The target is 6,7-dimethyl-8-ribityllumazine synthase from Ahniella.

Target sequence: MTQLDPDLDTESLQVAIIASRFNAGVVDRLIQGAVKTLIDQGLAPQGIALMRVPGAWELPLLAKRLADSGAFDGIIALGCVVRGETAHFDVIVNESGRGLMQVSLESGVPISNGVLACESEAQAIARAGGELGNKGEEAATALLELIGVVEAVETTFDMLELNDGPNSGLDIDEVMDAMEDMRQALEAQERKKKAR

Starting nanobody, numbered sequentially along the chain: QVQLQESGGGLVQPGGSLRLSCAASGSNIDDYSAGWYRQAPGKQREPVAISFDEDTIYYAEPVKGRFTISRDNAQNKVYLQMNSLKPEDTAVYYCWLNDFPILLNSWGQGTQVTVSS

Predicted complex (target, then binder):
């Protein structure tokens, strides 16, 4: 993987990986993929925190505590839920996903969802370093892209607020340049996605 | 407060082996990420081997296949087995412990490893 996104300073990022213990053979592969991806993208190893919970049901509460702490730039949630005979699968998958999304929206902290929801263990293994890739790698990549996009958007809005005072000398050219910079950053993120 | 004490460094010929040991006191290492960093003269401190937990281990590319990190939680120690040593491995090696979730880093005093003919 090449470093084609010079705008994101990954070396200083603090990222939490929260992972279920259930289906450990699969989830451990997701974790390894996520860690490798973060380090390949420039995170310092000490900027990565790894925590385990029993299953996917427990991920949203941990994510909320981490997001509310202010210590992390992003959170990667990893797990593996394999369908059984009852509706238990649907409850776990749906509620863990809803909880993670709610935490991210309420806190403003990017959270990527790498919880596998599969019909069989073979489907899960295929997506945990098998022939269909590694969902942990994908979740880490998605998190870093989201952090970068959100940062670019927030930087642009901060520039607009600084120019919002009465008699600020608002320069329409500066506003147009900031909007163009944001557009270019979004396009760079898209090119990075396609090159993968 | 966690205190870390390294041992096992020394002078060794190229191709030789050393085993570094890091004894932790003041807390159990069971819940911590632990590992080894090194710093050669005139260079920045760099990661060598990190155990994020028992099952998730990172090795820097120059040491893969030659170095092995391990833990002994009963003795509260972290080890670095260094095989096939090269002059480029010459550095001060530091034990490192991260007290998650507060991200408090603890460092040892360092142990010198010198690989020289």
């Amino acid at each position: 993987m090449t470093q084609l996104d010079p705008d994101l300073d990954t070396e200083s990022l603090q990222v939490a990986i929260i992972a279920s213990r259930f289906n450990a053979g699969v989830v451990d592969r997701l974790i390894q993929g996520a860690v490798k991806t973060l380090i390949d993208q420039g995170l310092a190893p000490q900027g990565i925190a790894l925590m385990r919970v029993p299953g996917a049901w427990e991920l949203p509460l941990l994510a909320k505590r981490l997001a509310d702490s202010g210590a992390f730039d992003g959170i990667i949630a990893l797990g593996c839920v394999v369908r059984g005979e009852t509706a238990h699968f649907d409850v776990i998958v749906n509620e863990s996903g809803r909880g993670l999304m709610q935490v991210s929206l309420e806190s403003g902290v990017p959270i990527s969802n790498g919880v596998l929801a599969c019909e069989s263990e073979a489907q899960a293994i295929a997506r945990a370093g098998g022939e269909l890739g590694n969902k942990g790698e994908e979740a880490a990549t998605a998190l870093l892209e989201l952090i970068g996009v959100v940062e670019a958007v927030e930087t642009t809005f901060d520039m607009l607020e600084l120019n919002d005072g009465p008699n600020s000398g608002l320069d329409i050219d500066e506003v147009m340049d900031a909007m163009e910079d944001m557009r270019q950053a979004l396009e760079a993120q898209e090119r990075k996605k396609k090159a993968r | 407060q966690v205190q870390l004490q390294e041992s096992g460094g020394g002078l060794v010929q190229p191709g030789g082996s050393l085993r570094l040991s890091c004894a932790a006191s003041g807390s159990n290492i069971d819940d911590y990420s632990a590992g080894w960093y090194r710093q050669a003269p005139g260079k920045q401190r760099e990661p060598v081997a990190i155990s994020f937990d028992e099952d998730t281990i990172y090795y820097a590319e120059p040491v893969k296949g030659r170095f092995t990190i391990s833990r002994d939680n009963a003795q509260n120690k972290v080890y670095l087995q260094m095989n096939s040593l090269k002059p480029e491995d010459t550095a001060v090696y530091y034990c490192w412990l991260n007290d998650f979730p507060i991200l408090l880093n603890s460092w040892g005093q360092g142990t010198q490893v010198t690989v020289s003919s």

Every structure and binding effect described here is a computational prediction, not a measurement.

## Variant 1: positions 58 and 103

Two swaps are made in the binder: tyrosine 58 to arginine in CDR2 and leucine 103 to isoleucine in CDR3. Tyr58 rests against the target's Ile39 and Pro45, and Leu103 against its Phe72.

The calculation strongly disfavors the pair, so the starting design remains the baseline. No reliable binding pose emerges. A charged arginine may suit the nonpolar patch poorly, but the two effects cannot be separated.

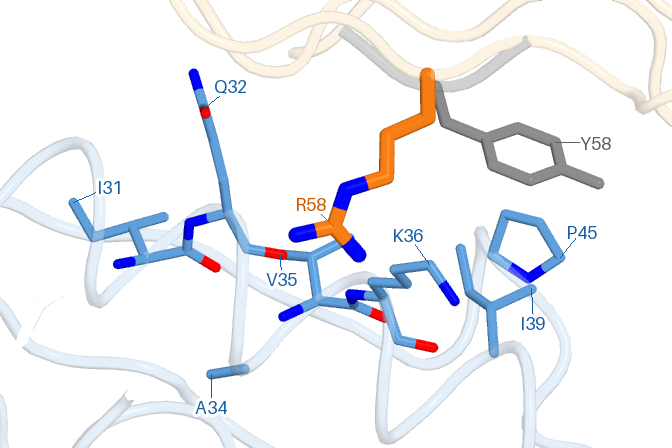
Tyrosine 58 to arginine, laid onto the baseline pose near target Ile39 and Pro45, with the old side chain gray, the new one orange and target residues blue. Here and below, any dashes link polar atoms that lie close in one sampled model; the text follows the consensus of the predictions, so the two can differ.

## Variant 2: positions 56 and 58

Threonine 56 to serine accompanies tyrosine 58 to arginine. In the baseline, Thr56 touches target Ile31, while Tyr58 covers target Ile39 and Pro45.

This variant is heavily disfavored and is dropped. The model cannot place it with confidence. Arg58 is common to both variants so far, which casts suspicion on it, although serine also removes a methyl group beside a hydrophobic residue.

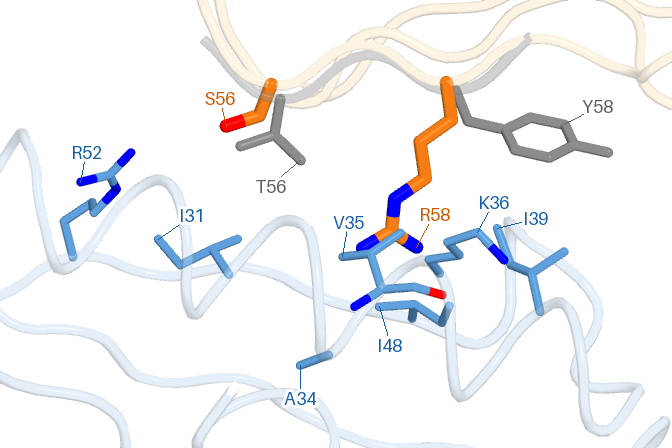
Tyrosine 58 to arginine and threonine 56 to serine, laid onto the baseline pose near target Ile31, Val35 and Ile39.

## Variant 3: positions 53 and 56

The swaps are aspartate 53 to methionine and threonine 56 to tryptophan. Asp53 forms a salt bridge with the target's Arg52 and touches its Leu50; Thr56 meets its Ile31.

The calculation disfavors the combination by a wide margin, and the baseline stands. The pose becomes uncertain. Methionine cannot form the salt bridge, and tryptophan may be too bulky for its site; either could be responsible.

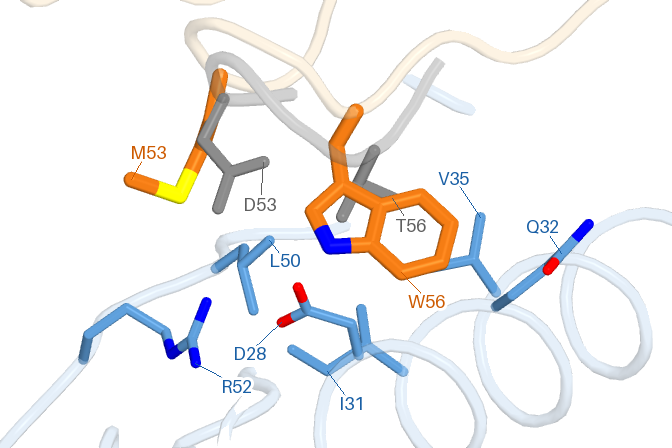
Threonine 56 to tryptophan and aspartate 53 to methionine, with target Ile31, Leu50 and Arg52.

## Variant 4: positions 53, 56 and 100

Here aspartate 53 to proline and threonine 56 to serine join phenylalanine 100 to tyrosine. The first two residues contact target Leu50, Arg52 and Ile31. Phe100, in CDR3, lies on Ala49 and Met51 of a target strand.

Strongly disfavored by the calculation, the set is discarded. No dependable pose is found. Proline removes the charge and restricts the backbone, while tyrosine brings a hydroxyl to a nonpolar contact, but no swap is tested alone.

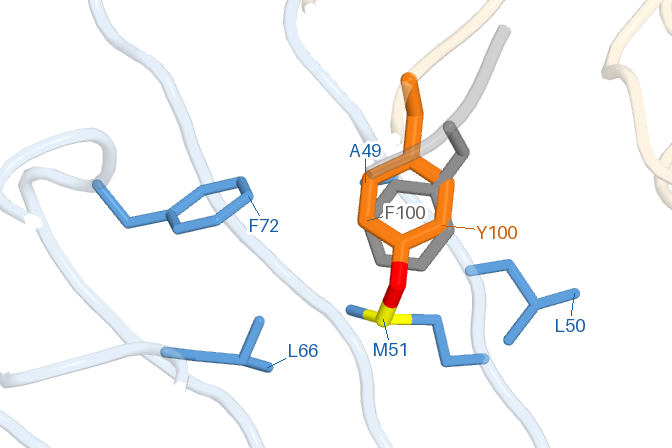
Phenylalanine 100 to tyrosine, with target Ala49, Met51 and Phe72.

## Variant 5: position 52

The only swap is phenylalanine 52 to glycine. This CDR2 ring nestles among the target's Val35, Pro45, Ile48 and Leu50.

The calculation strongly disfavors glycine, and Phe52 stays. The binder no longer has a well-defined position on the target. The likely reason is that the ring fills a hydrophobic patch between helix and strand, which glycine leaves empty.

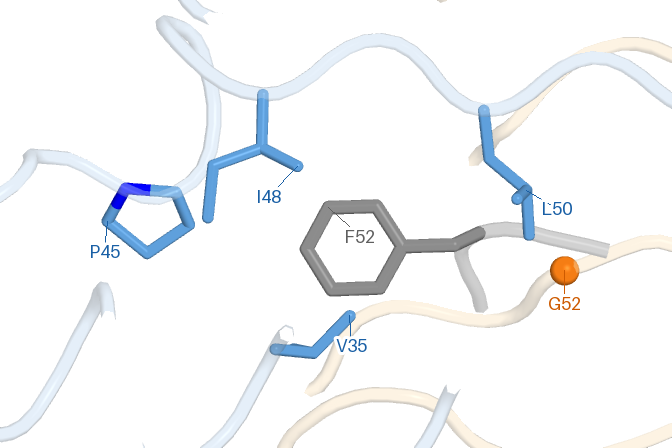
Phenylalanine 52 to glycine, laid onto the baseline pose among target Val35, Pro45, Ile48 and Leu50.

## Variant 6: position 56

Threonine 56 to isoleucine alters a binder residue whose sole target partner is Ile31.

The swap is favored by the calculation and enters the baseline. Ile56 keeps that contact and also reaches target Asp28, Gln32 and Leu50. Isoleucine branches like threonine but carries an ethyl group in place of the hydroxyl, so it probably buries more nonpolar surface without crowding the site.

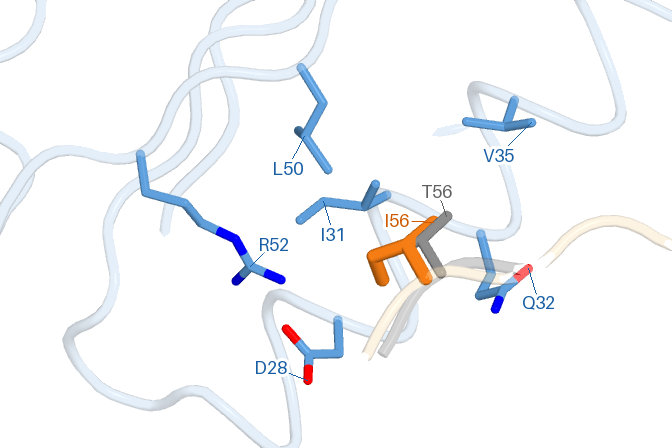
Threonine 56 to isoleucine, with target Asp28, Ile31, Gln32 and Leu50.

## Variant 7: position 53

Aspartate 53 to glutamate lengthens the side chain that touches target Leu50 and pairs with target Arg52.

The calculation is essentially indifferent, so Asp53 is retained. Glu53 preserves both interactions and packs against the arginine as well. Nearby, binder Asp55 gains a backbone hydrogen bond to target Gln32 and escapes the like charge of target Asp28, while binder Phe52 loses target Leu50. These shifts may cancel, with either acid supplying the charge.

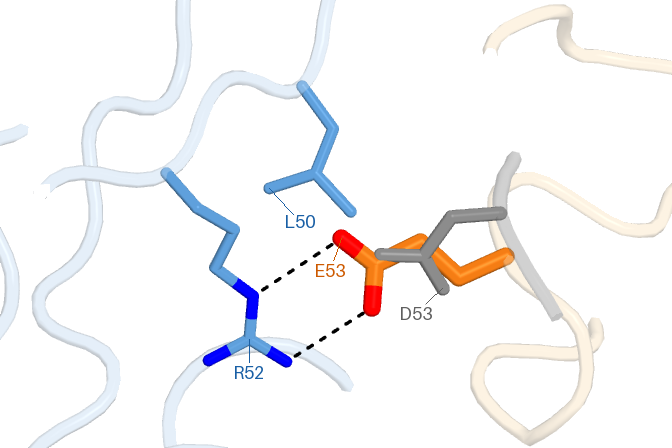
Aspartate 53 to glutamate, with target Leu50 and Arg52.

## Variant 8: position 102

Isoleucine 102 to proline changes a CDR3 residue with no consistent target contact.

The variant is neither favored nor disfavored, and the baseline keeps Ile102. Pro102 does touch the target's Phe72, so an added contact need not improve predicted binding. The contacts do not reveal why it brings no gain.

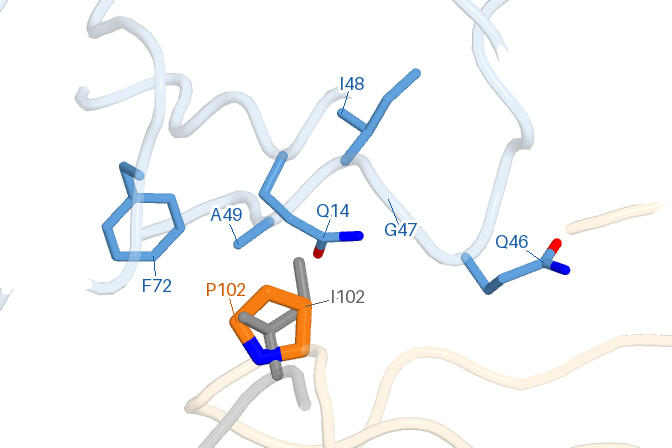
Isoleucine 102 to proline, with target Gln14, Ala49 and Phe72.

## Variant 9: positions 55, 58, 103 and 104

Four swaps arrive together: aspartate 55 to serine, tyrosine 58 to threonine, leucine 103 to phenylalanine and leucine 104 to arginine. In the current baseline, Asp55 sits near the like-charged target Asp28, Tyr58 touches target Ile39, and Leu103 touches target Gln14. Leu104 has no regular partner.

The calculation favors the group, and all four carry forward. Ser55 only grazes target Asp28, Gln32 and Arg52. Thr58 still meets Ile39, so a ring is not required there. Phe103 lies against target Ala49 and Phe72, while Arg104 makes no lasting contact. Relief of charge repulsion and new aromatic packing are both plausible causes, though neither is isolated.

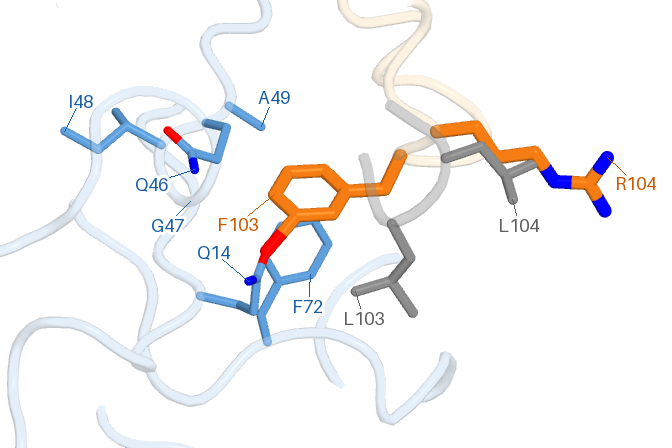
Leucine 103 to phenylalanine and leucine 104 to arginine, with target Gln14, Ala49 and Phe72.

## Variant 10: positions 98 and 101

In CDR3, asparagine 98 to histidine is paired with proline 101 to leucine. Asn98 just brushes target Gln46, and Pro101 has no stable contact.

This pair is favored and becomes part of the baseline. His98 packs against Gln46 and hydrogen bonds to its backbone, whereas Leu101 finds no steady partner. Binder Trp96 gains target Pro45, and binder Phe52 loses target Leu50. The histidine offers the more direct explanation, but replacing proline could also reshape the loop.

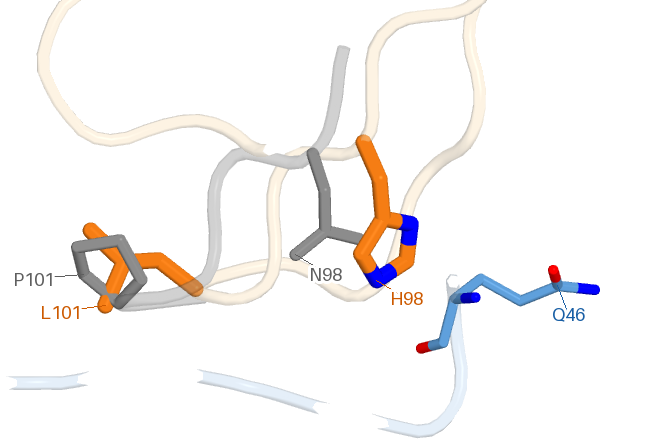
Asparagine 98 to histidine and proline 101 to leucine, with target Gln46.

## Variant 11: positions 52, 58 and 105

This variant combines phenylalanine 52 to glutamate, threonine 58 to serine and asparagine 105 to glutamine. Phe52 now contacts the target's Val35, Ile39, Pro45 and Ile48. Thr58 shares Ile39, and Asn105 skims target Gln46.

The calculation comes down heavily against the trio, which is set aside. No trustworthy pose remains. Given the glycine result, losing Phe52 is the leading suspect, especially as burying a carboxylate among nonpolar residues is costly.

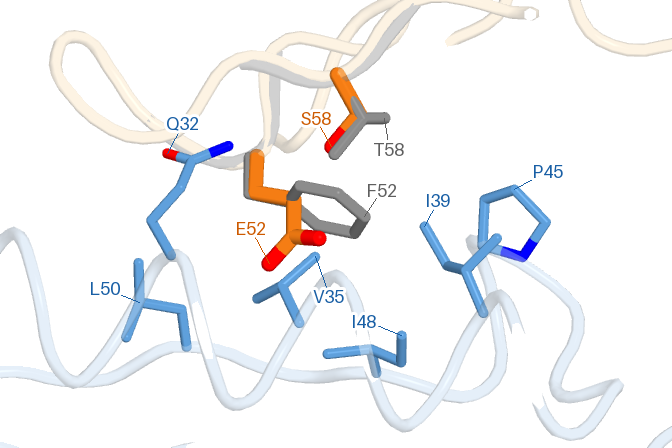
Phenylalanine 52 to glutamate and threonine 58 to serine, laid onto the baseline pose near target Val35, Ile39, Pro45 and Ile48.

## Variant 12: positions 52, 53, 56 and 57

CDR2 receives phenylalanine 52 to histidine, aspartate 53 to phenylalanine, isoleucine 56 to valine and isoleucine 57 to valine. Phe52 occupies the hydrophobic patch, and Asp53 pairs with target Arg52. Ile56 contacts target Asp28, Ile31 and Leu50, and the Ile57 backbone hydrogen bonds to target Gln32.

The result is sharply disfavored, leaving the baseline unchanged. The model settles on no convincing pose. A more polar ring, a missing charge and smaller side chains could each contribute.

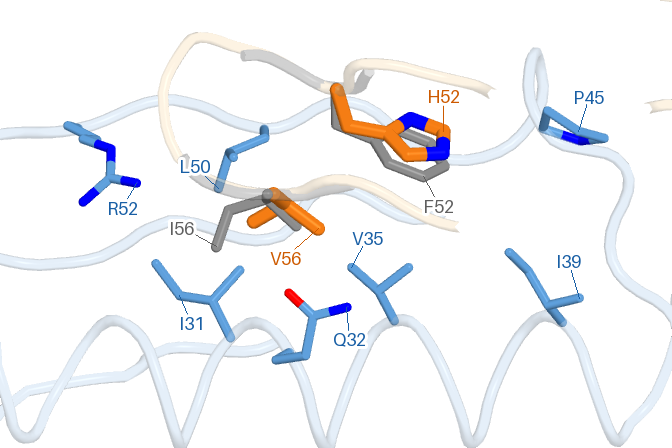
Isoleucine 56 to valine and phenylalanine 52 to histidine, laid onto the baseline pose near target Ile31, Val35, Pro45 and Leu50.

## Variant 13: position 53

Aspartate 53 to glutamate is applied to the current baseline, where Asp53 bridges to target Arg52.

Again the calculation shows no real preference, and aspartate stays. Glu53 holds the salt bridge and adds contact with target Leu50. Neutral results in two backgrounds suggest that this site accepts either length of acid.

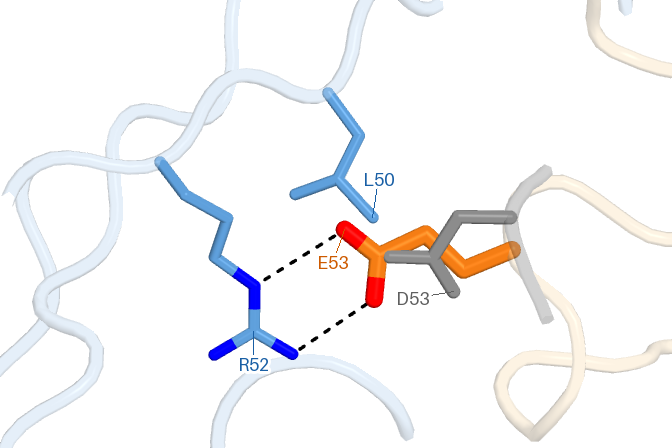
Aspartate 53 to glutamate, beside target Leu50 and Arg52.

## Variant 14: positions 53, 56, 57 and 103

The swaps are aspartate 53 to leucine, isoleucine 56 to leucine, isoleucine 57 to valine and phenylalanine 103 to threonine. On the target, Asp53 engages Arg52, Ile56 meets Asp28, Ile31 and Leu50, Ile57 bonds to Gln32, and Phe103 touches Gln14, Ala71 and Phe72.

The calculation strongly disfavors this set, and none of it is kept. The binder shifts: Leu53 now meets target Asp28 and Ile31, Leu56 moves to target Gln32 and Val35, and Val57 and Thr103 lack steady contacts. Binder Asp31 picks up a salt bridge to target Arg21 and a backbone hydrogen bond to target Arg52. These apparently cannot offset the losses, which include the hold of binder Trp96 on target Pro45 and Gln46 and the His98 hydrogen bond.

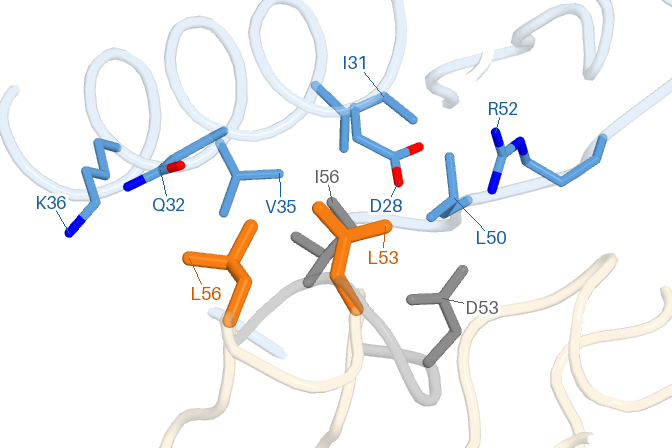
Isoleucine 56 to leucine and aspartate 53 to leucine, with target Asp28, Ile31, Gln32, Val35 and Arg52.

## Variant 15: position 98

Histidine 98 to glutamate replaces the residue that packs on target Gln46 and bonds to its backbone.

Glutamate is strongly disfavored by the calculation, so His98 remains. Glu98 has only glancing contact with target Gln46 and Ile48. Binder Trp96 loses target Pro45 and Phe103 loses target Gln14, although Phe52 regains target Leu50. Histidine probably donates its hydrogen bond to a backbone carbonyl, which a charged glutamate cannot do.

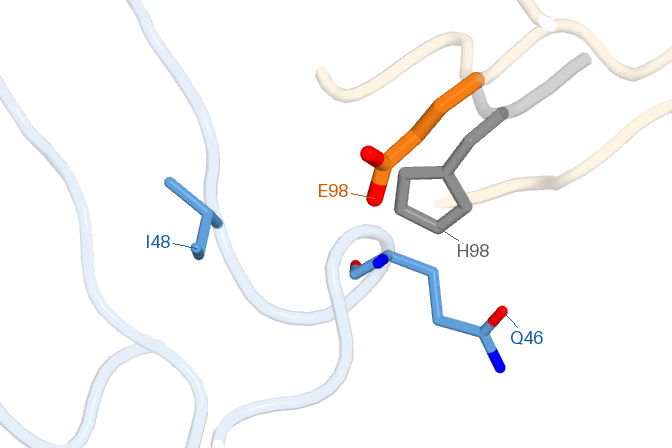
Histidine 98 to glutamate, with target Gln46 and Ile48.

## Variant 16: positions 33, 57 and 105

Serine 33 to threonine, in CDR1, comes with isoleucine 57 to threonine and asparagine 105 to serine. Ser33 and Asn105 lightly touch target Ile48 and Gln46, respectively, and Ile57 bonds through its backbone to target Gln32.

The calculation favors this variant, making it the baseline. Thr33 and Thr57 keep their predecessors' contacts, while Ser105 has no consistent one. Binder Phe52 trades target Pro45 for Leu50, and Thr58 gains target Val35. CDR2 may be seated better, but the contacts give no clear explanation.

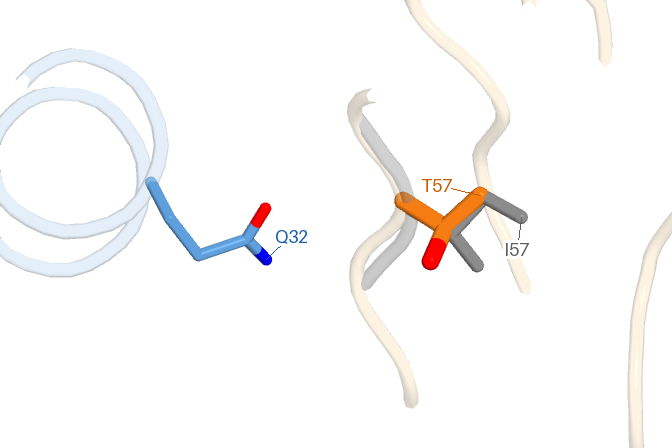
Isoleucine 57 to threonine, with target Gln32.

## Variant 17: positions 55 and 105

Serine 55 to threonine is combined with serine 105 to methionine. Ser55 grazes target Asp28, Gln32 and Arg52, and Ser105 has no steady partner.

The pair is disfavored by the calculation and is not adopted. Thr55 hydrogen bonds to target Asp28 and Arg52, and Met105 packs on target Gln46, but binder His98 loses its bond to the Gln46 backbone. Methionine may be intruding on that interaction, whose loss could outweigh the gains.

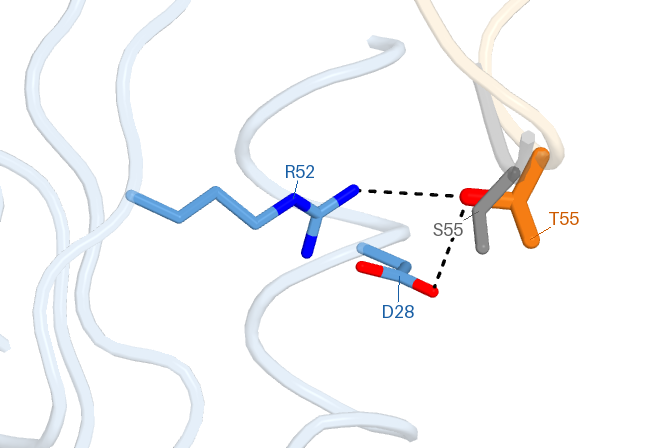
Serine 55 to threonine, with target Asp28 and Arg52.

## The final design and the target's preferences

The best design is variant 16, which includes the swaps from variants 6, 9 and 10. The calculation strongly favors it over the start and models its interface confidently.

Final sequence: QVQLQESGGGLVQPGGSLRLSCAASGSNIDDYTAGWYRQAPGKQREPVAISFDESITTYAEPVKGRFTISRDNAQNKVYLQMNSLKPEDTAVYYCWLHDFLIFRSSWGQGTQVTVSS

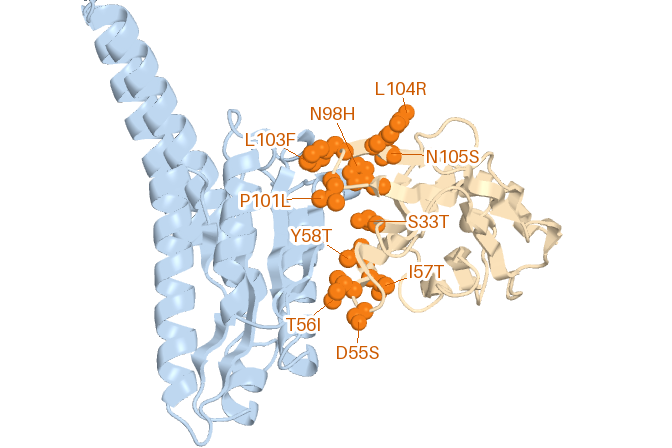
The final complex, with the target pale blue, the binder pale orange and side chains that differ from the start as orange spheres.

In CDR2, the predictions favor a hydrophobic ring, Phe52, against the target's Val35, Ile48 and Leu50, and the branched, nonpolar Ile56 against its Ile31 and Leu50. Either acid at position 53 can pair with target Arg52. The favored design also has a small neutral residue at 55, a backbone hydrogen bond from 57 to target Gln32, and Thr58 against target Val35 and Ile39.

In CDR3, the predictions favor His98 bonded to the target's Gln46 backbone. Trp96 lies alongside, covering target Pro45 together with binder Pro47 and Ile50. Aromatic residues complete the interface: Phe100 on target Ala49 and Met51, and Phe103 on target Gln14, Ala71 and Phe72.

The clearest swaps to avoid, each disfavored on its own, are glycine at 52 and glutamate at 98. Evidence from combined swaps also argues against polar residues at 52, loss of the acid at 53, arginine at 58, and new contacts that come at the expense of the His98 hydrogen bond.